Side-chain replacements in a nanobody against a four helix bundle protein

The target is a four helix bundle protein from Cytophagales: MDDLEKRLKMFMLRCVKVCRTLPKEYEAQHFAHQLIRSSSSAAANFRAVRRGRSQKEFFAKLSVTLEELDESLFWLETIVFTEIVPERRLKELIDEGYQVLKILSKSRKTVSD

The starting nanobody, numbered sequentially along its chain: DVQLVESGGGLVQPGGSLRLSCAASGDLSSVWLMGWYRQAPGKQRELVATINIFGLLNYADSVKGRFTISRDNAKNTVYLQMNSLRPEDTAVYYCNAKAATRGGDDLDYWGQGTLVTVSS

Computed backbone of the complex, before any changes:
Amino acid sequence: MDDLEKRLKMFMLRCVKVCRTLPKEYEAQHFAHQLIRSSSSAAANFRAVRRGRSQKEFFAKLSVTLEELDESLFWLETIVFTEIVPERRLKELIDEGYQVLKILSKSRKTVSD
Amino acid sequence: DVQLVESGGGLVQPGGSLRLSCAASGDLSSVWLMGWYRQAPGKQRELVATINIFGLLNYADSVKGRFTISRDNAKNTVYLQMNSLRPEDTAVYYCNAKAATRGGDDLDYWGQGTLVTVSS
């Protein structure tokens, strides 16, 4: 659990660093705003997962984490698709995001009994 | 790659107890589930117990109340405490780790197994 919290915080930091390098054009700044919001929300909500008092709270907070992480990946891929940043610069970050997403998604599924 | 080494198997009388250990090493960053399976002679390998990254547990019906899975994260070790053992628990016990891949399918890692024999 603690390793994944650190991974999501580092994912958020790397997203912030990407946003600092984006051009000041309108669409790039819009994507940057969305990426920072979603990546920081994922990290913050995941921190709350381990502090939840009930299984219902655990599932709710984990579900928000998954939704926000998935949205962050959408914005990173959008930055690549619109050619604002070449794929090679974001590939490792996107790969990390997808690995964390898959780990959390599979782990949530084992408790849905 | 993930390496799993089981220990703690042996011969025990009915009603006795054993504690199995599974030490994991290598790149554990994508592992999301660890657990124990067992295979008796002439039977298919069956799930015994699992523990996920959140510490949430699952047990086969045949072992509920008798077996307890636990984990020591500092040692990367998963345990199976087996109490009230019965002859039908006789099997080779395998540690398993499931790792998430970037593709669709999981990778399964297996230890070599440790034999548990329950007989009078």
């Amino acid at each position: 659990m603690d390793d994944l919290e650190k991974r999501l915080k580092m994912f958020m930091l790397r997203c912030v660093k990407v946003c600092r390098t984006l051009p000041k054009e309108y669409e790039a700044q819009h994507f940057a705003h969305q990426l920072i919001r979603s990546s920081s929300s994922a990290a913050a909500n995941f921190r709350a997962v381990r502090r939840g008092r009930s299984q219902k709270e655990f599932f709710a907070k984990l579900s928000v984490t998954l939704e926000e992480l998935d949205e962050s990946l959408f914005w990173l891929e959008t930055i690549v698709f619109t050619e604002i940043v070449p794929e090679r610069r974001l590939k490792e970050l996107i790969d990390e995001g997808y690995q964390v997403l898959k780990i959390l998604s599979k782990s949530r599924k084992t408790v849905s009994d | 790659d993930v390496q799993l080494v089981e220990s703690g198997g042996g011969l025990v009388q009915p009603g006795g107890s054993l504690r199995l250990s599974c030490a994991a090493s290598g790149d554990l960053s994508s592992v999301w589930l660890m657990g124990w399976y067992r295979q008796a002679p002439g039977k298919q390998r069956e799930l015994v117990a699992t523990i996920n990254i959140f510490g949430l547990l699952n047990y086969a019906d045949s072992v509920k109340g008798r077996f307890t899975i636990s984990r020591d994260n500092a040692k990367n070790t998963v345990y199976l405490q087996m109490n009230s053992l019965r002859p039908e628990d006789t099997a080779v016990y395998y540690c398993n780790a499931k790792a998430a891949t970037r593709g669709g399918d999981d990778l399964d890692y297996w230890g070599q197994g440790t034999l548990v024999t329950v007989s009078s």

All structures and binding effects here are computed and have yet to be checked by experiment.

The first variant replaces A with V at position 100 in CDR3, where the alanine rests against target K102. This is predicted to strengthen binding, and the variant becomes the working design. V100 reaches target I103 and K106 as well as K102, and its backbone hydrogen bonds to target Q99. Better nonpolar packing probably outweighs the loss of binder R102's salt bridge to target D95 and binder T101's backbone bond to target K102.

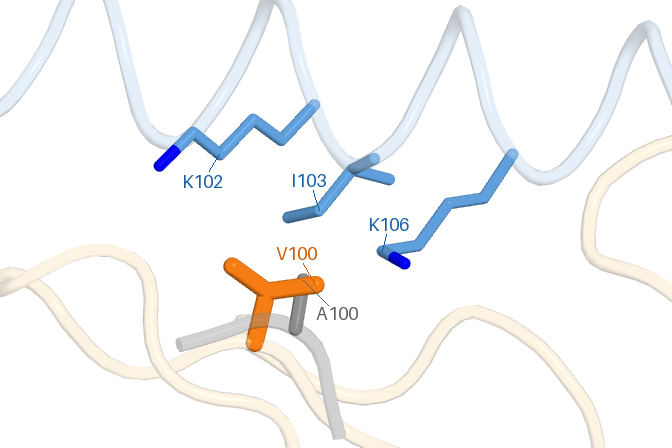
A to V at position 100 near target K102, I103 and K106, with the old side chain gray, the new one orange and target residues blue. The close-ups each come from a single predicted structure, whose polar contacts are dashed; the description keeps to bonds found in a majority of the models.

Next comes F to S at position 54 in CDR2. The phenylalanine sits among target M1, F46, F58, L62 and S107. Binding is predicted to weaken greatly, so F54 stays. The pose shifts, S54 touches only target R50 and F58, and binder N52 loses its hydrogen bond to the target S107 backbone. A small polar side chain appears unable to anchor the loop in this hydrophobic pocket.

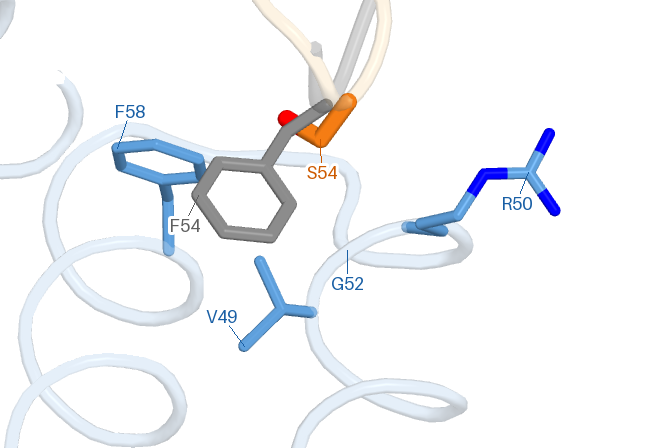
F to S at position 54, overlaid beside target V49, R50, G52 and F58.

In CDR1, L to V at position 33 changes a residue with no consistent target contact. The replacement is predicted to be neutral and is not kept. V33 also stays clear of the target, which may explain the indifference.

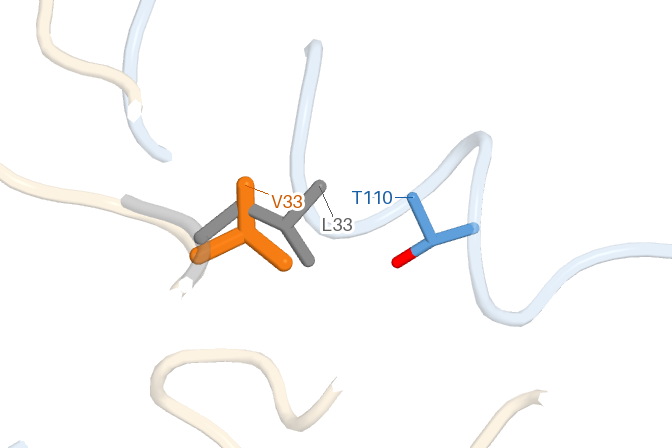
L to V at position 33, with target T110.

R to W at position 102 alters a CDR3 arginine that forms a salt bridge with target E96 and a hydrogen bond with Q99, while lying near the like-charged target R7. The predicted effect is deleterious, and R102 remains. Tryptophan lies against target E92, D95 and Q99 without either polar bond. This acidic patch seems to prefer a positive charge to aromatic bulk.

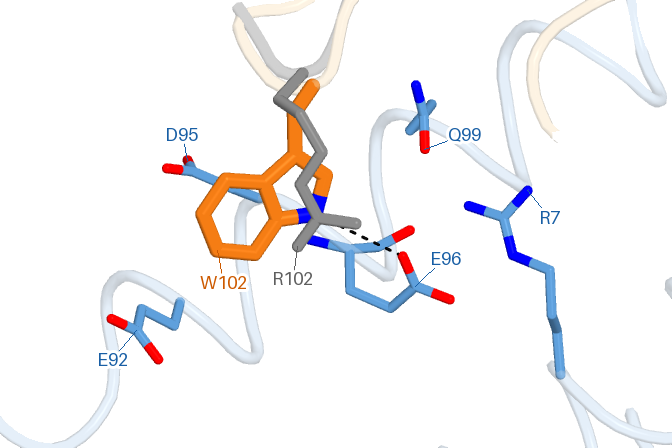
R to W at position 102, with target R7, E92, D95, E96 and Q99.

The next variant combines S to E at position 30, N to Y at position 52 and G to S at position 103. Binder S30 grazes target Q99 and I103, N52 hydrogen bonds to target T110 and the S107 backbone, and G103 has no stable contact. Together they are predicted to weaken binding sharply and are discarded. Y52 packs against target S107, T110 and V111 and hydrogen bonds to the latter two, while binder E30 and S103 remain peripheral. However, the S107 backbone bond disappears, and binder W32 and I53 lose contacts. The larger ring may disturb the neighboring fit, though its effect is not isolated.

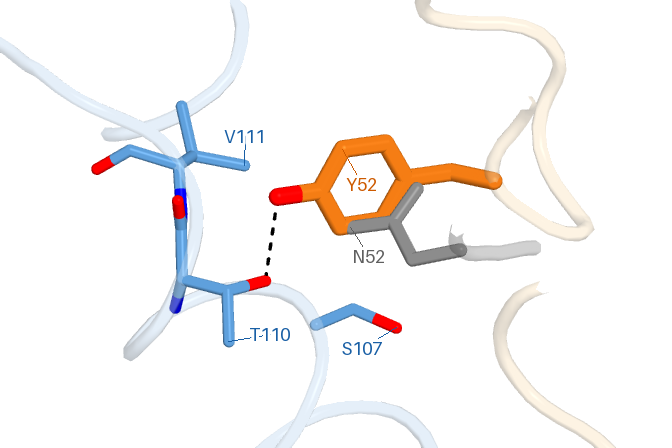
N to Y at position 52, with target S107, T110 and V111.

W to Y at position 32, I to V at position 53 and D to Y at position 106 are tried together. Binder W32 lies against target I103 and K106, I53 touches target S107, and D106 pairs with the charge of target K106. The combination is predicted to be beneficial and becomes the working design. Y32 keeps the tryptophan's partners, V53 meets target L4, and Y106 trades the salt bridge for packing along target K102 and K106. Smaller residues at 32 and 53 may fit the helices better, but no single replacement can be credited.

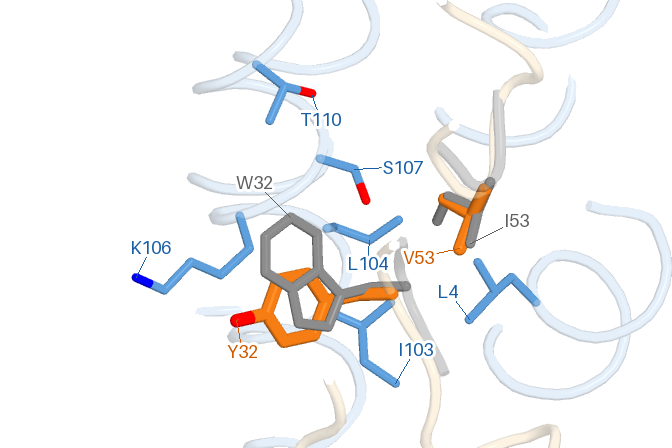
I to V at position 53 and W to Y at position 32, with target L4, I103, L104, K106, S107 and T110.

On this background come V to L at position 53, L to W at position 56 and Y to G at position 106. Binder V53 touches target L4, L56 covers target F58 and V111, and Y106 lies along target K102 and K106. Weaker binding is predicted, leaving the working design unchanged. L53 adds target M1 and S107 and W56 adds target Q55, but G106 loses touch and binder Y32 leaves target I103. Crowding in CDR2 or the missing side chain at 106 could be responsible.

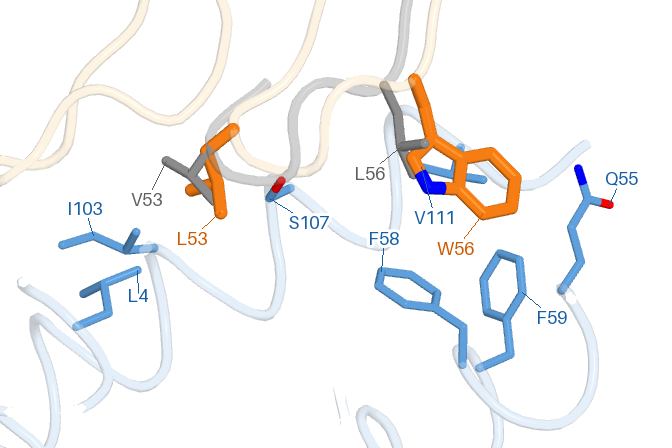
V to L at position 53 and L to W at position 56, with target residues including L4, Q55, F58 and V111.

Another variant makes S to A at position 30, G to Q at position 104 and Y to D at position 106. Binder S30 only brushes target Q99 and I103, the G104 backbone bonds to target K102, and Y106 rests on target K102 and K106. This set is predicted to strengthen binding and is carried forward. A30 stays peripheral, the Q104 backbone bonds to target K106, and D106 restores the salt bridge to that lysine. Binder Y32 and L33 now reach target T110, and Y32 gains a backbone hydrogen bond with target S107. Charge pairing and a closer CDR1 fit plausibly contribute, although the replacements are not separated.

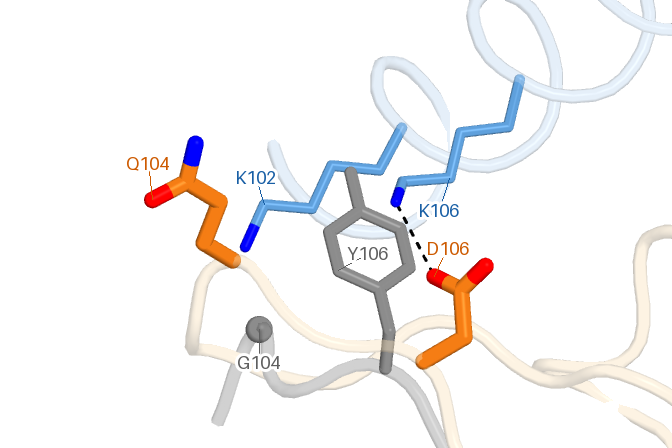
Y to D at position 106 and G to Q at position 104, with target K102 and K106.

S to G at position 29, Y to L at position 32 and L to F at position 57 follow. The binder S29 backbone bonds to target R7, Y32 spans target I103, K106, S107 and T110, and L57 skims target V111. The result is predicted to be strongly deleterious, and none is kept. No reliable pose emerges, so contacts cannot explain it. Losing the ring at 32 and loosening CDR1 with glycine are both possibilities.

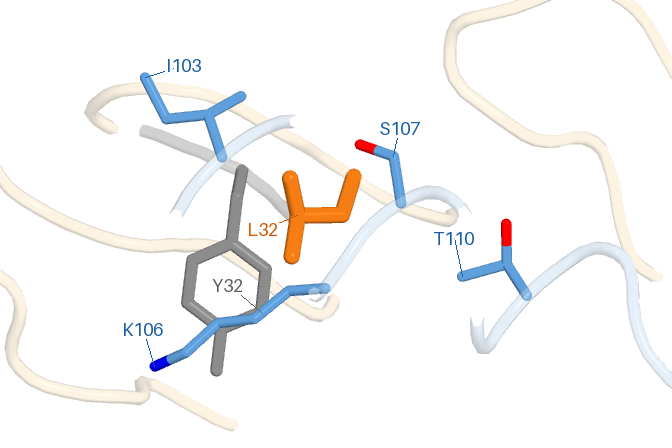
Y to L at position 32, with target I103, K106, S107 and T110.

The next set is S to T at position 29, V to A at position 31 and V to L at position 53. Binder S29 has its backbone bond to target R7, V31 grazes target M1 and I103, and V53 nestles against target M1, L4 and I103. Predicted binding weakens greatly, and the working design stands. T29 keeps the bond and A31 stays marginal. L53 touches target L4 and S107, while binder Y32 and N52 lose their hydrogen bonds to S107 and Y32 leaves target I103. Leucine may push its neighbors out of place.

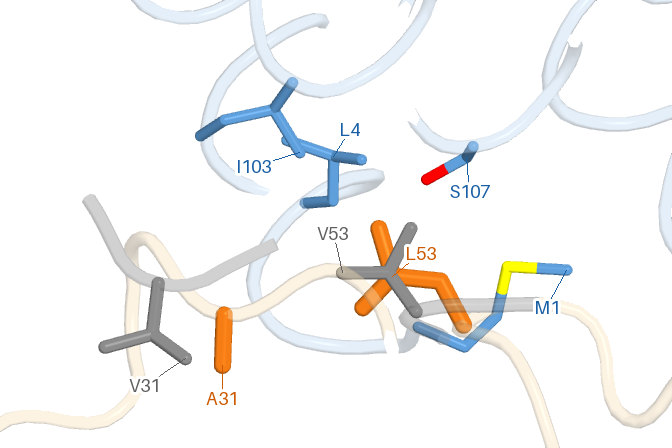
V to L at position 53 and V to A at position 31, with target M1, L4, I103 and S107.

L to F at position 56 is tried alone, where the leucine covers target F58 and V111. It is predicted to leave binding essentially unchanged, so L56 is retained. F56 has the same partners, suggesting that either hydrophobic shape serves here.

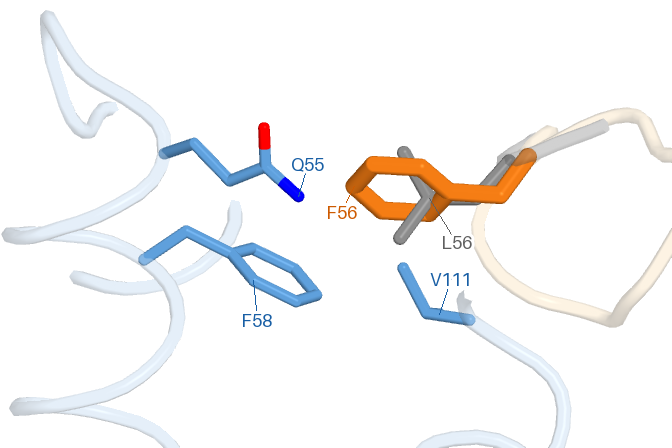
L to F at position 56, with target Q55, F58 and V111.

V to E at position 31 changes a residue in only glancing contact with target M1 and I103. The prediction is neutral, and V31 stays. E31 merely brushes target I103, so its charge can probably remain in solvent.

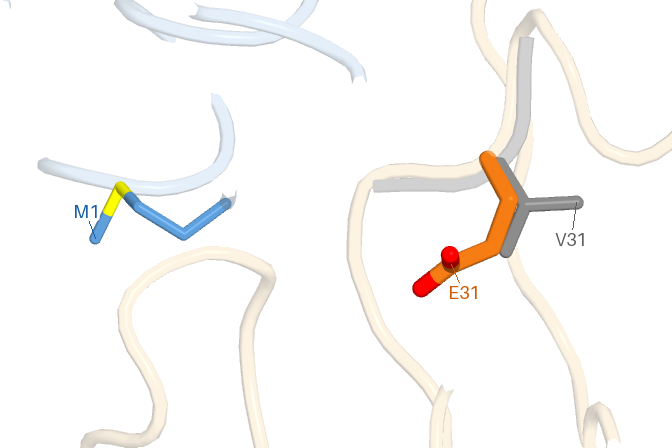
V to E at position 31, with target M1.

A further variant joins Y to R at position 32, L to W at position 33 and F to L at position 54. Binder Y32 lies across target I103, K106, S107 and T110, L33 touches target T110, and F54 fills the pocket of target F46, F58, L62, L104 and S107. Binding is predicted to be much weaker, and the set is dropped. The pose is too uncertain to assign new contacts. Removing both rings and placing arginine near target K106 could each be costly.

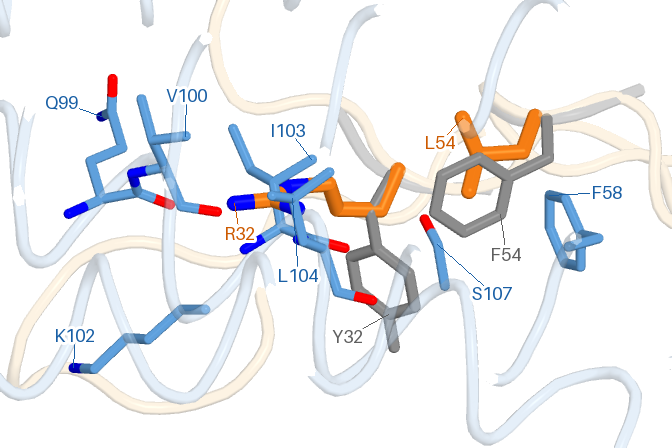
F to L at position 54 and Y to R at position 32, overlaid on the working design's pose with target residues including F58, I103, L104 and S107.

A to G at position 30, Y to W at position 32 and V to L at position 53 come next. Binder A30 skims target Q99 and I103, Y32 packs along the helix from target I103 to T110, and V53 meets target M1, L4 and I103. These are predicted to be highly deleterious and are set aside. G30 stays marginal, W32 keeps only target K106 and T110, and L53 trades target I103 for S107. The loss of I103 packing is a plausible cause. Every variant with L53 has fared worse, though always alongside other changes.

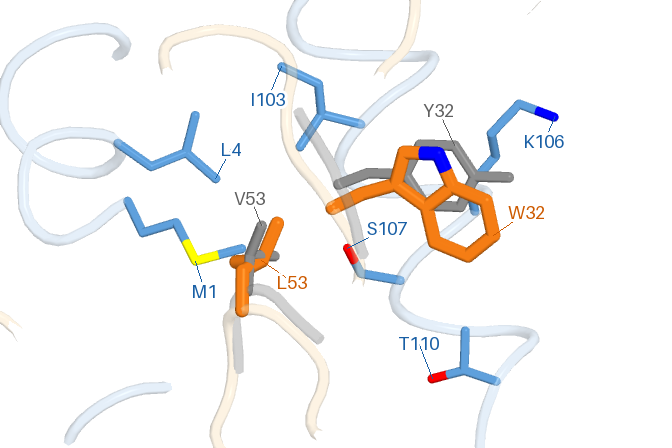
Y to W at position 32 and V to L at position 53, with target M1, L4, I103, K106, S107 and T110.

Then come F to Y at position 54, L to V at position 57 and T to K at position 101. Binder F54 occupies its hydrophobic pocket, L57 grazes target V111, and the T101 backbone bonds to target K102. The variant is predicted to weaken binding and is not adopted. Y54 keeps the pocket contacts, adds target R108 and hydrogen bonds to the target L104 backbone. V57 makes no lasting contact, K101 keeps the backbone bond, and binder V53 leaves target I103. Burying a hydroxyl or adding positive charge near the target's lysines may cost more than the new bond returns.

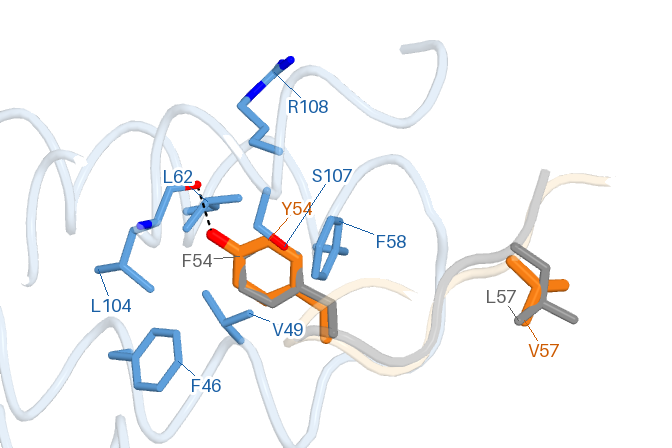
F to Y at position 54 and L to V at position 57, with target residues including F46, F58, L62, L104 and R108.

Y to W at position 32 is also combined with L to N at position 33 and F to V at position 54. Binder Y32 spans target I103, K106, S107 and T110, L33 touches target T110, and F54 reaches target F46, F58, L62, L104 and S107. The predicted effect is deleterious, so the working design holds. W32 covers the same stretch without the S107 hydrogen bond, N33 loses contact, and V54 falls short of target L62 and L104. An underfilled pocket is a likely contributor.

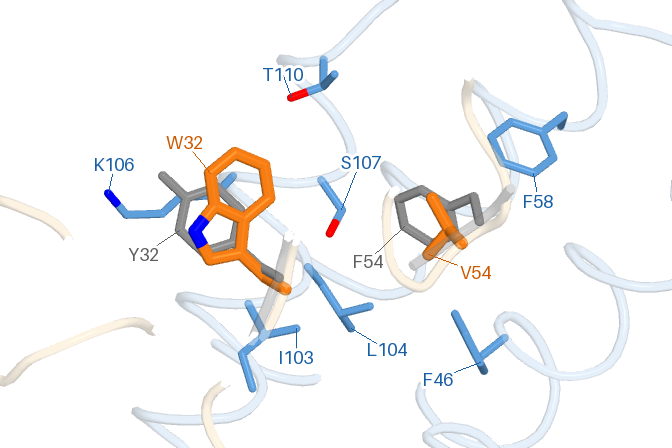
F to V at position 54 and Y to W at position 32, with target F46, F58, I103, L104, K106, S107 and T110.

The best design overall carries S to A at position 30, W to Y at 32, I to V at 53, A to V at 100 and G to Q at 104, with position 106 back at its original D. It is predicted to bind far more strongly than the start, with a confidently modelled interface.

Its sequence is: DVQLVESGGGLVQPGGSLRLSCAASGDLSAVYLMGWYRQAPGKQRELVATINVFGLLNYADSVKGRFTISRDNAKNTVYLQMNSLRPEDTAVYYCNAKAVTRGQDDLDYWGQGTLVTVSS

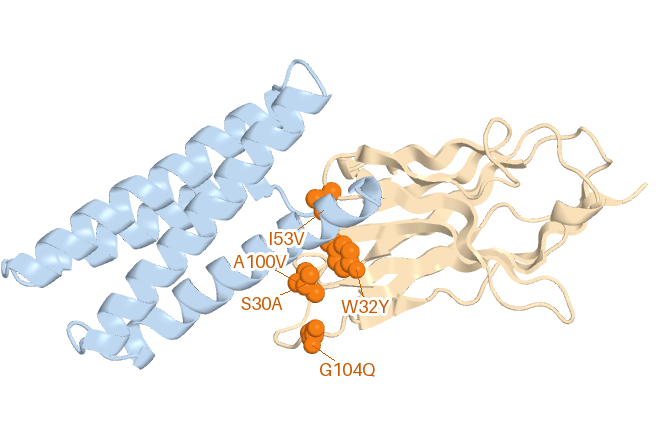
The final complex, with the target pale blue, the binder pale orange and side chains that differ from the start as orange spheres.

The predictions favor phenylalanine at binder position 54, filling the pocket of target F46, F58, L62 and L104, with leucine or phenylalanine at 56 covering target F58 and V111. Around target I103 they favor valine at 100 and, on evidence from combined replacements, tyrosine at 32 and valine at 53. The favored polar contacts come from binder N52 to target S107 and T110, binder D106 to target K106, and binder R102 to the acidic patch around target D95, where its exact partner varies between models. Positions 31 and 33 tolerate the single replacements tried. The predictions argue against shrinking F54 or exchanging R102 for tryptophan and, less certainly, against tyrosine at 52 or 54, leucine at 53 and losing the ring at 32.